The target was a beta-lactamase-inhibitor-like PepSY-like domain-containing protein. Its binding site brought together the end of a helix, the loop after it, neighbouring strands and a loop near the C-terminus.

Target sequence: MKKVVLTIAIILGGLTAQAFTPAANQSKIIKIAQEEYKEIEVSKLPTAVTDAVQKDFAGAKISKAYVNEKGEYKLEISKDGAEKTLYADKDGNWIKKQ

The binder was an antibody Fv, numbered here sequentially along each chain rather than by an antibody scheme.

Starting sequences: VH: QVQLQESGPGLVAPSQSLSITCTVSGFSLTVYPVNWVRQPPGKGLEWLGMIFDEEYIDYNSALKSRLSISKDNSKSQVFLKMNSLHTDDTARYYCARQRLGILDYWGQGTTVTVSS VL: DIVLTQSPASLSASVGETVTITCRASGNINGYLAWYQQKQGKSPQLLVYYADKLEDGVPSRFSGSGSGTQYSLKINSLQPDDFGSYYCQHFGDYPFTFGGGTKLEIK

Modelled complex:
């Protein structure tokens, strides 16, 4: 996470071997870093997120959880042997992931 | 601004299939589950099922073998199909938006009569 | 599946009275219960969620209570606009289910 943030700062403020990086590429690099998900303990999920799973997807178990720099959460859930991925904001609202 | 509207066939013969469309506006189907509920004339509400996406659909246990729920996110439409109709399937059919387990917005419902 | 047993099935009361409708679950639903009002010819409307939370715009004479398997909806100082049918619904597990309903008639 901090390593990715530092990389973005270096790209924004410095010259690289590809010295004239267009502004569009800088924006793309910032978006990629903000959308990168890092695994966290399920116990570290906001209560609002775990409540949303319990209330909207009763019977599902959260097997893995991730967070990005935007404070968005990625959840791997399982129910009846099937697995799927859900995405939520910090307030427990489901969000679309592309 | 959140609205749901059901559209169905009105009259259907027994043994045929029922297809009802729920058209939504003011919210995205990618972030809210949608539920189907029916109400026979003079009777109570019966939950039929819900869809969040193609891999997360649940059905009324007693009707599961006859029900299919699907959606088209780009058209903002949710579909209910019920096979092998009989007269007891005569009801008003509702779609409703789900938020944190509760059904906070309902359509007006559409009446389906199953009669020979 | 959770079965909700709602009582009474029908109730007549006068304006100004206080009425209580009950909903009993066949298993613990941990307060994941909502109450809906349905006026004649209209779609159901959410009144109470999470057993005791009042939906915005619902008069404070409505209140919900309960936990575990036992839940109640209370209407204080009954008004003419309160007649209709009332349904409890659980969302403690799938499938969701509704109670059988209570028809409230004003004398």
């Amino acid at each position: 996470m901090k390593k990715v943030v530092l990389t973005i700062a270096i790209i924004l403020g410095g010259l690289t071997a590809q010295a004239f990086t267009p502004a569009a590429n800088q924006s793309k690099i910032i978006k990629i870093a903000q959308e990168e998900y890092k695994e966290i303990e399920v116990s570290k999920l906001p209560t609002a997120v775990t409540d949303a799973v319990q209330k909207d997807f009763a019977g599902a178990k959260i097997s893995k959880a991730y967070v990005n720099e935007k404070g968005e959460y990625k959840l791997e859930i399982s129910k009846d042997g099937a697995e799927k991925t859900l995405y939520a904001d910090k307030d427990g609202n489901w969000i679309k992931k592309q | 601004q959140v609205q749901l509207q059901e559209s169905g066939p009105g009259l259907v013969a027994p043994s045929q299939s029922l297809s009802i469309t729920c058209t939504v506006s003011g919210f995205s189907l990618t972030v809210y589950p949608v539920n189907w509920v029916r109400q026979p004339p003079g009777k109570g509400l019966e939950w039929l099922g819900m869809i969040f996406d193609e891999e997360y659909i649940d059905y009324n246990s007693a009707l599961k073998s006859r029900l299919s729920i699907s959606k088209d996110n780009s058209k903002s439409q949710v579909f209910l199909k019920m096979n092998s109709l009989h007269t007891d399937d005569t009801a008003r059919y509702y779609c409703a938006r789900q938020r944190l387990g509760i059904l906070d917005y309902w359509g007006q419902g559409t009446t389906v009569t199953v009669s020979s | 599946d959770i079965v909700l047993t709602q009582s009474p099935a029908s109730l007549s009361a006068s304006v100004g009275e206080t009425v209580t409708i009950t909903c009993r679950a066949s298993g613990n639903i941990n307060g994941y219960l909502a109450w809906y009002q349905q006026k004649q010819g209209k779609s159901p409307q959410l009144l109470v969620y999470y057993a005791d939370k009042l939906e915005d715009g619902v008069p404070s004479r409505f209140s919900g209570s309960g936990s575990g398997t036992q839940y109640s909806l209370k209407i204080n100082s009954l008004q003419p606009d309160d007649f209709g049918s009332y349904y409890c619904q659980h969302f403690g597990d799938y499938p969701f289910t509704f109670g059988g309903g209570t028809k409230l008639e004003i004398k």

All structures and binding outcomes below were computed, with no affinity measurements behind them.

In the starting model, heavy-chain CDR-H3 and several light-chain tyrosines surrounded the polar end of the target helix, at Q54, K55 and D56. Beside it, CDR-H2 covered a hydrophobic patch made of target F57, I77, L86 and W94, and formed salt bridges to the flanking target lysines K79 and K84. Each mutant was made from and compared with the template, meaning the best design so far, which at first was the starting design.

## Mutant 1: heavy-chain 99 and light-chain 94

Heavy-chain R to I at position 99, together with light-chain Y to K at position 94, was predicted to be highly detrimental to binding. In the template, heavy-chain R99 in CDR-H3 only grazed target D56 and N93. Light-chain Y94 in CDR-L3 did more, hydrogen bonding to the backbone of target D56 and resting against D56 and F57.

The mutant could not be placed reliably on the target, so its new contacts were unknown. Trading a rigid ring and its hydroxyl for a flexible, charged chain was a plausible cost, but the edits could not be judged separately. Neither was kept.

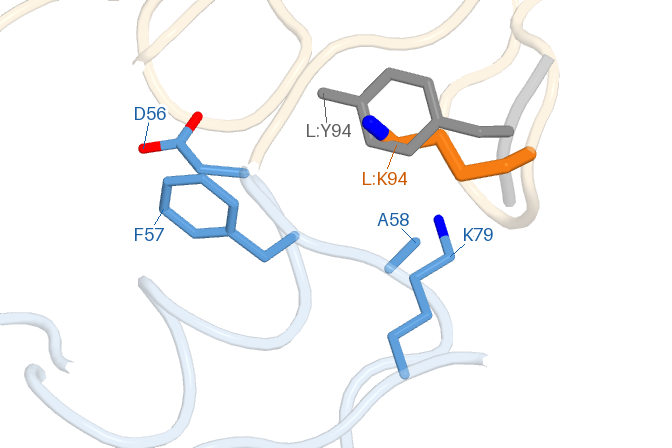
Light-chain Y to K at position 94, overlaid on the template's pose near target D56, F57 and A58, with the old side chain gray, the new one orange and the target's residues blue. Dashes in these pictures mark polar contacts in a single prediction; the text follows the consensus of the predictions, so the two can differ.

## Mutant 2: heavy-chain 52 and 98

For the binder carrying heavy-chain F to W at position 52 and Q to E at position 98, predicted association was strongly disfavored relative to the template. Heavy-chain F52 in CDR-H2 had nestled against target F57, L86 and W94, while Q98 in CDR-H3 had hydrogen bonded to target D56.

No dependable model of the new complex emerged. Tryptophan may have been too bulky for the patch, and glutamate would have replaced a hydrogen-bond donor with a negative charge beside an aspartate. Either could have contributed, and the template stood.

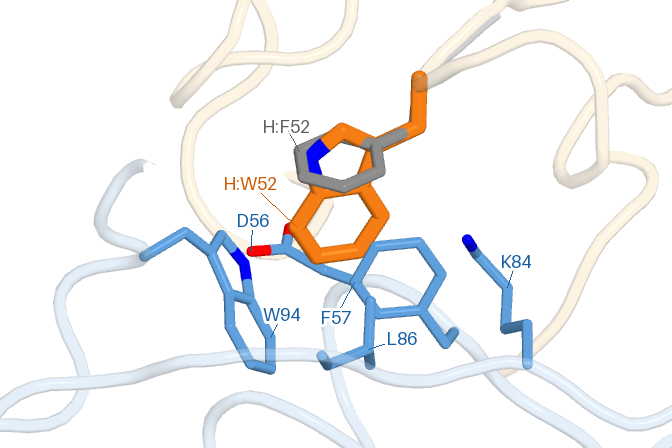
Heavy-chain F to W at position 52, overlaid on the template's pose beside target F57, L86 and W94.

## Mutant 3: heavy-chain 101 and light-chain 32

The mutant with heavy-chain G to E at position 101 and light-chain Y to T at position 32 was expected to bind far worse. The backbone of heavy-chain G101 in CDR-H3 had hydrogen bonded to the backbone of target K55 and to D56. Light-chain Y32 in CDR-L1 had hydrogen bonded to target Q54 and lain against Q54 and K55.

The mutant's binding mode was uncertain. Backbone hydrogen bonds demand a close approach, which a glutamate side chain might have obstructed, and threonine was probably too short to stand in for tyrosine. Both edits were dropped.

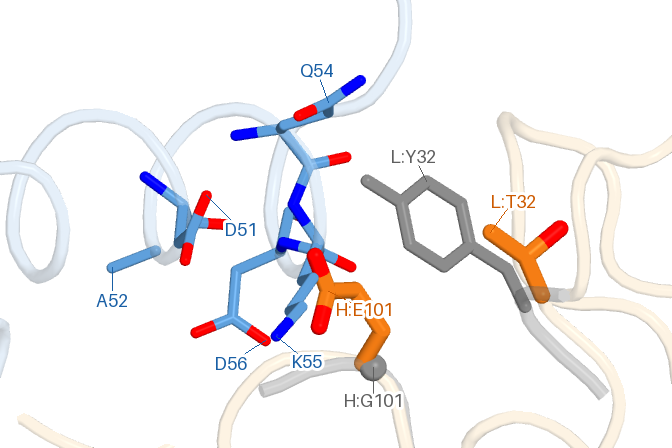
Heavy-chain G to E at position 101 and light-chain Y to T at position 32, overlaid on the template's pose near target Q54, K55 and D56.

## Mutant 4: heavy-chain 52

As far as predicted binding went, heavy-chain F to Q at position 52 was severely detrimental. The phenyl ring had joined target F57, L86 and W94 in a nonpolar cluster, and without it no trustworthy complex was obtained.

Because this edit stood alone, the loss could be assigned to it. Glutamine presumably offered too little nonpolar surface, and burying an amide without hydrogen-bond partners is costly. The template kept its phenylalanine.

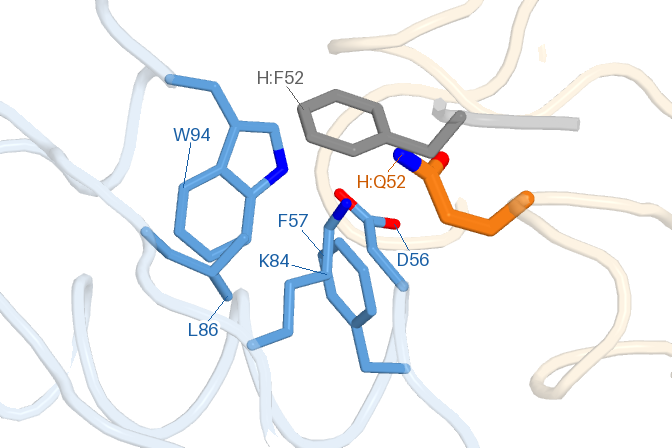
Heavy-chain F to Q at position 52, with target F57, L86 and W94.

## Mutant 5: heavy-chain 101 and light-chain 91

With heavy-chain G to Y at position 101 and light-chain F to W at position 91, computed association was heavily disfavored. Heavy-chain G101 had held target K55 and D56 through its backbone, whereas light-chain F91 in CDR-L3 had only brushed target K55 and A58.

Both edits added bulk near the end of the helix, so crowding was a reasonable guess, although there was no reliable structure to confirm it. Neither edit was carried forward.

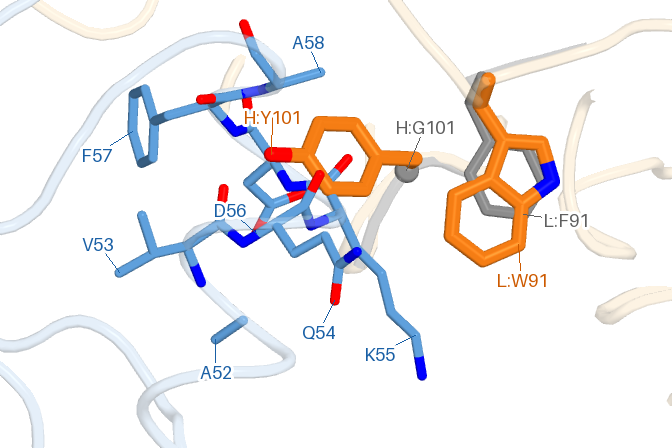
Heavy-chain G to Y at position 101 and light-chain F to W at position 91, overlaid on the template's pose near target K55, D56 and A58.

## Mutant 6: heavy-chain 52 and light-chain 93

The mutant combining heavy-chain F to Y at position 52 with light-chain D to Y at position 93 was predicted to bind much worse. Heavy-chain F52 had sat among target F57, L86 and W94, while light-chain D93 in CDR-L3 had scarcely reached target A58 and G59.

The new contacts could not be established. Tyrosine adds only a hydroxyl to phenylalanine, but that group may have been unwelcome in a nonpolar patch. The larger light-chain residue could also have been responsible, and both edits were discarded.

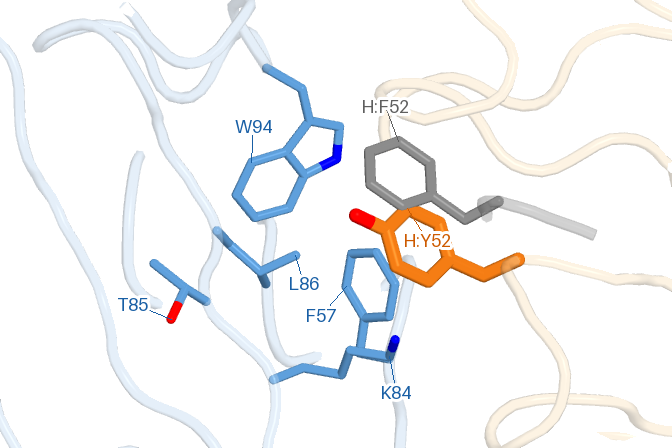
Heavy-chain F to Y at position 52, with target F57, T85, L86 and W94.

## Mutant 7: heavy-chain 52 and light-chain 50

For modelled binding, heavy-chain F to K at position 52 with light-chain Y to R at position 50 was very detrimental. The edits removed one ring from the hydrophobic patch and another, in CDR-L2, that had leaned on target K55.

No convincing bound arrangement was found. Lysine would have brought a charge among nonpolar residues, and arginine would have faced a like charge on target K55, so both were suspect. The template was unchanged.

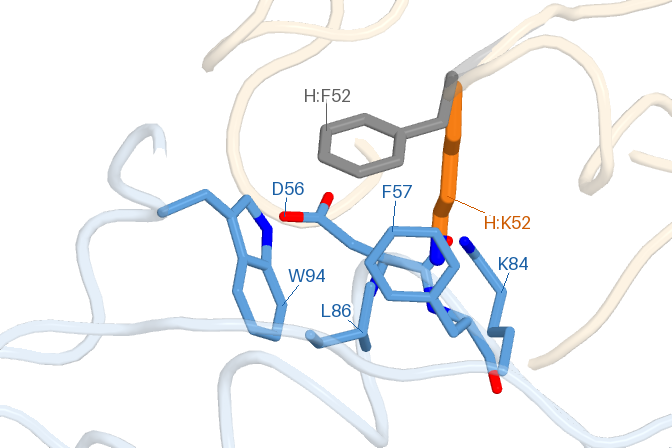
Heavy-chain F to K at position 52, overlaid on the template's pose near target F57, K84, L86 and W94.

## Mutant 8: heavy-chain 56

For the binder carrying heavy-chain Y to D at position 56, predicted association was far less favorable than for the template. This CDR-H2 tyrosine had covered target F57, I77 and K84. The mutant's placement was unresolved, and the edit was rejected.

An acid near a target lysine might look attractive, but aspartate is short and strongly hydrated. The result suggested that nonpolar coverage mattered more here than a possible charge pair.

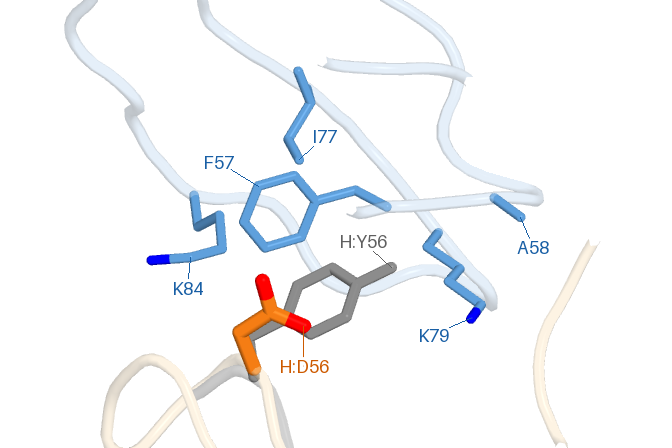
Heavy-chain Y to D at position 56, overlaid on the template's pose beside target F57, I77, K79 and K84.

## Mutant 9: heavy-chain 52

The mutant with only heavy-chain F to W at position 52 was expected to bind far worse. The original fit against target F57, L86 and W94 gave way to an ill-defined complex, and the edit was not kept.

Tryptophan was therefore enough to spoil the prediction without its partner edit from mutant 2, whose own effect remained unknown. Being aromatic did not suffice, and the patch seemed to select for size and shape as well.

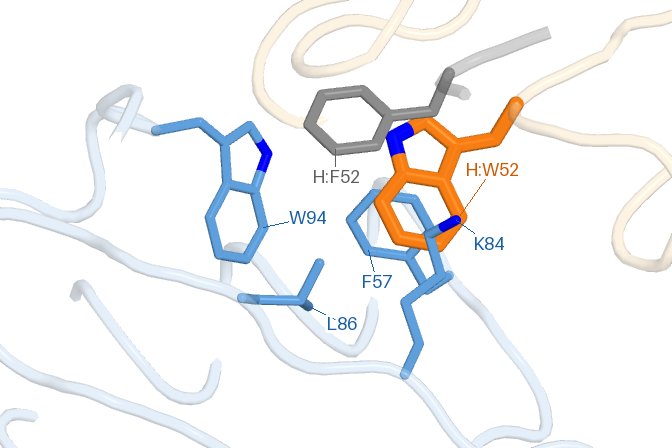
Heavy-chain F to W at position 52, with target F57, K84, L86 and W94.

## Mutant 10: heavy-chain 56 and light-chain 50

Heavy-chain Y to S at position 56, paired with light-chain Y to R at position 50, was computed to be strongly detrimental. The heavy-chain ring had lain over target F57, I77 and K84, and the light-chain ring against target K55.

No credible new interface was available to inspect. Serine, like aspartate earlier, probably left nonpolar surface uncovered, though repulsion between the arginine and target K55 was also possible. The template again stood.

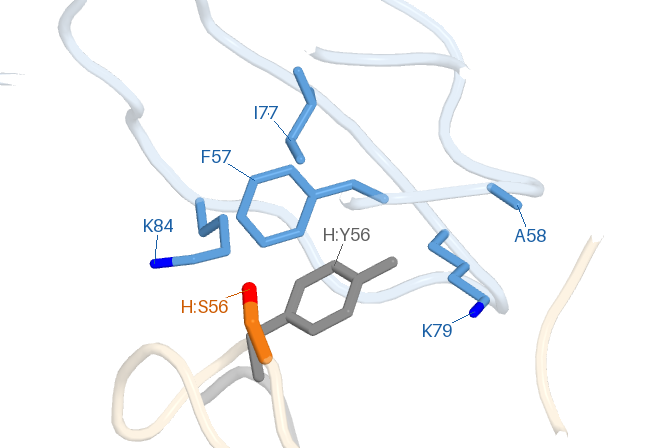
Heavy-chain Y to S at position 56, overlaid on the template's pose near target F57, I77 and K84.

## Mutant 11: heavy-chain 100 and 101

With heavy-chain L to E at position 100 and G to Y at position 101, modelled association was sharply disfavored. Heavy-chain L100 had rested on target A52 and K55, and the backbones of both CDR-H3 residues had hydrogen bonded to target D56.

The mutant had no well-supported position on the target. Glutamate may have swapped a nonpolar contact for repulsion from target D56, while tyrosine may have pushed the loop off the helix. Neither was retained.

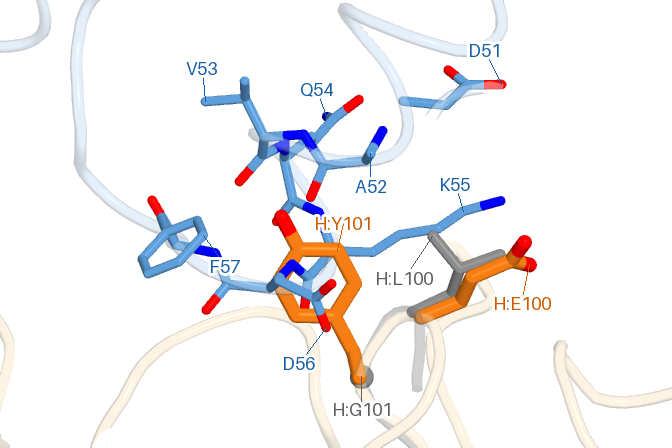
Heavy-chain L to E at position 100 and G to Y at position 101, overlaid on the template's pose near target A52, K55 and D56.

## Mutant 12: heavy-chain 99

The mutant with heavy-chain R to K at position 99 was predicted to bind far better, and it became the template. Arginine had made glancing contact with target D56 and N93, and lysine grazed only D56. Elsewhere, heavy-chain T30 lost its packing against target K96, as did light-chain Y94 against target D56.

These contacts did not explain the gain. Lysine preserved the positive charge with a smaller end group, which perhaps suited the conformation of CDR-H3.

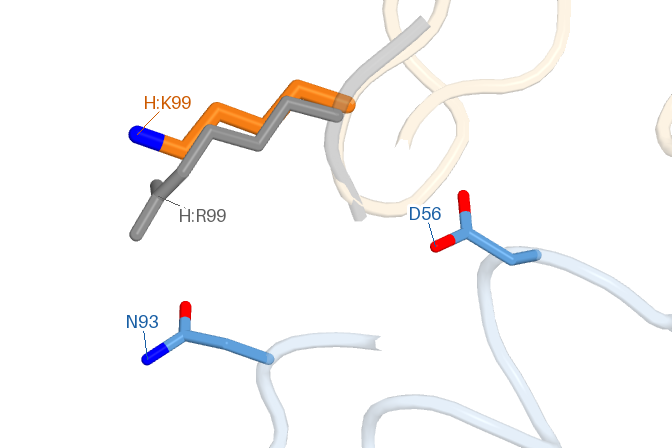
Heavy-chain R to K at position 99, with target D56 and N93.

## Mutant 13: heavy-chain 101 and light-chain 94

As far as predicted binding went, heavy-chain G to S at position 101 with light-chain Y to F at position 94 was highly detrimental. In the new template, heavy-chain G101 still made its backbone hydrogen bonds to target K55 and D56. Light-chain Y94 bonded to the backbone of target D56 and lay against F57 and A58.

Even these modest changes left the complex poorly defined. Phenylalanine lacked the hydrogen-bonding hydroxyl, and serine may have disturbed a backbone geometry that suited glycine. Their shares of the loss were unknown, and both were dropped.

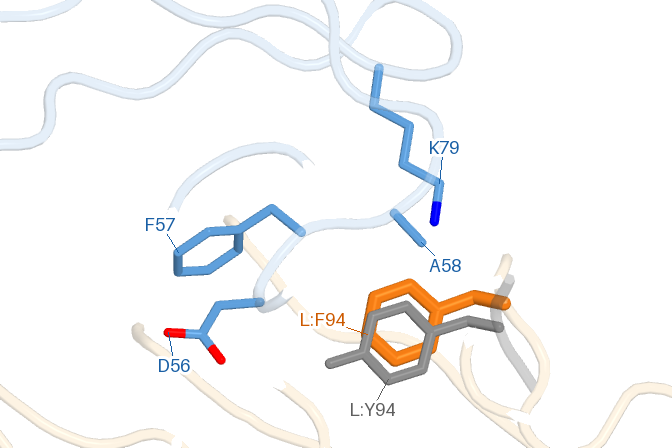
Light-chain Y to F at position 94, with target D56, F57 and A58.

## Mutant 14: heavy-chain 56 and light-chain 93

For the binder carrying heavy-chain Y to F at position 56 and light-chain D to S at position 93, computed association was favored over the template. Heavy-chain F56 kept the tyrosine's contacts with target F57, I77, K79 and K84 and also reached L86. Heavy-chain M50 newly settled against target F57. Light-chain D93 had skimmed target A58 and G59, and serine skimmed only A58.

Keeping the ring while shedding its hydroxyl plausibly improved the fit to the hydrophobic patch, although removing the light-chain charge could also have helped. Both edits joined the template.

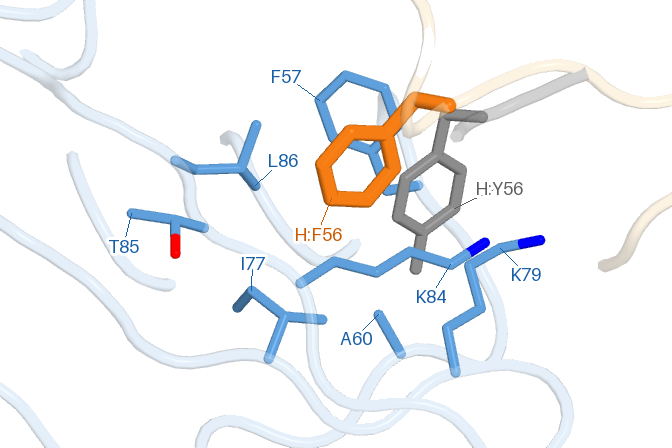
Heavy-chain Y to F at position 56, with target F57, I77, K79, K84 and L86.

## Mutant 15: heavy-chain 31 and 58

The mutant with heavy-chain V to N at position 31 and D to E at position 58 was expected to bind better. In the template, heavy-chain V31 in CDR-H1 hardly met target W94, whereas asparagine hydrogen bonded to its backbone. Heavy-chain E58 in CDR-H2, like the aspartate before it, formed a salt bridge with target K79 while lying near the like-charged D80.

The new hydrogen bond was a plausible source of the gain, but glutamate's longer reach might also have eased the salt bridge. Both edits were carried forward.

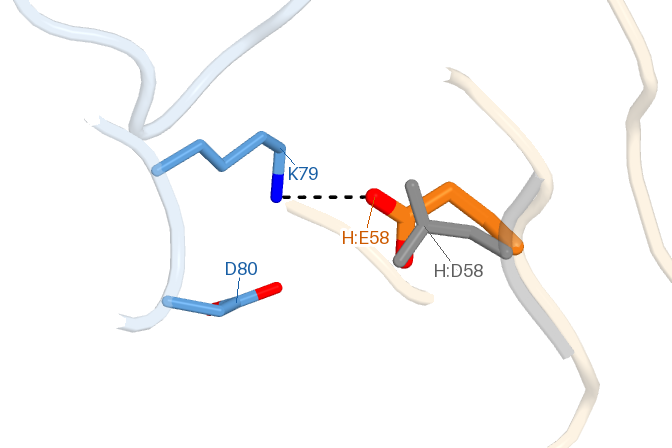
Heavy-chain D to E at position 58, with target K79 and D80.

## The resulting design and its lessons

Mutant 15 was the best design overall, with a confidently modelled interface and far better predicted binding than the start. It carried heavy-chain N31, F56, E58 and K99, plus light-chain S93.

Final sequences: VH: QVQLQESGPGLVAPSQSLSITCTVSGFSLTNYPVNWVRQPPGKGLEWLGMIFDEEFIEYNSALKSRLSISKDNSKSQVFLKMNSLHTDDTARYYCARQKLGILDYWGQGTTVTVSS VL: DIVLTQSPASLSASVGETVTITCRASGNINGYLAWYQQKQGKSPQLLVYYADKLEDGVPSRFSGSGSGTQYSLKINSLQPDDFGSYYCQHFGSYPFTFGGGTKLEIK

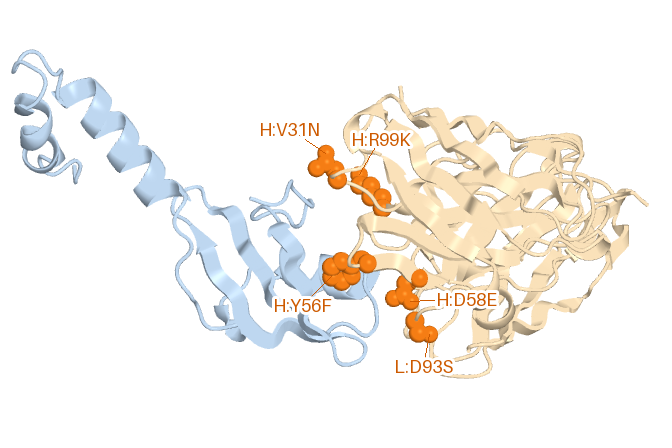
The whole final complex, with the target pale blue, the binder pale orange and the side chains that differ from the start as orange spheres.

Over the hydrophobic patch of target F57, I77, L86 and W94, the predictions favored phenyl rings at heavy-chain 52 and 56, supported by M50. Single edits argued against glutamine or the larger tryptophan at 52, and against aspartate at 56.

At target Q54, K55 and D56, the favored designs kept an amide at heavy-chain 98, leucine at 100 and glycine at 101, along with tyrosines at light-chain 32, 50 and 94. These were only edited in pairs, so their individual importance was inferred from their contacts. Lysine was strongly preferred to arginine at heavy-chain 99, despite making little contact.

Around the rim, the best model used polar partners: heavy-chain N31 for the backbone of target W94, heavy-chain E58 for target K79, and heavy-chain D53 and E55 for target K97. Overall, the predictions favored keeping acids by these outer lysines, while avoiding polar or oversized groups on the hydrophobic patch and added bulk or negative charge where CDR-H3 met target D56.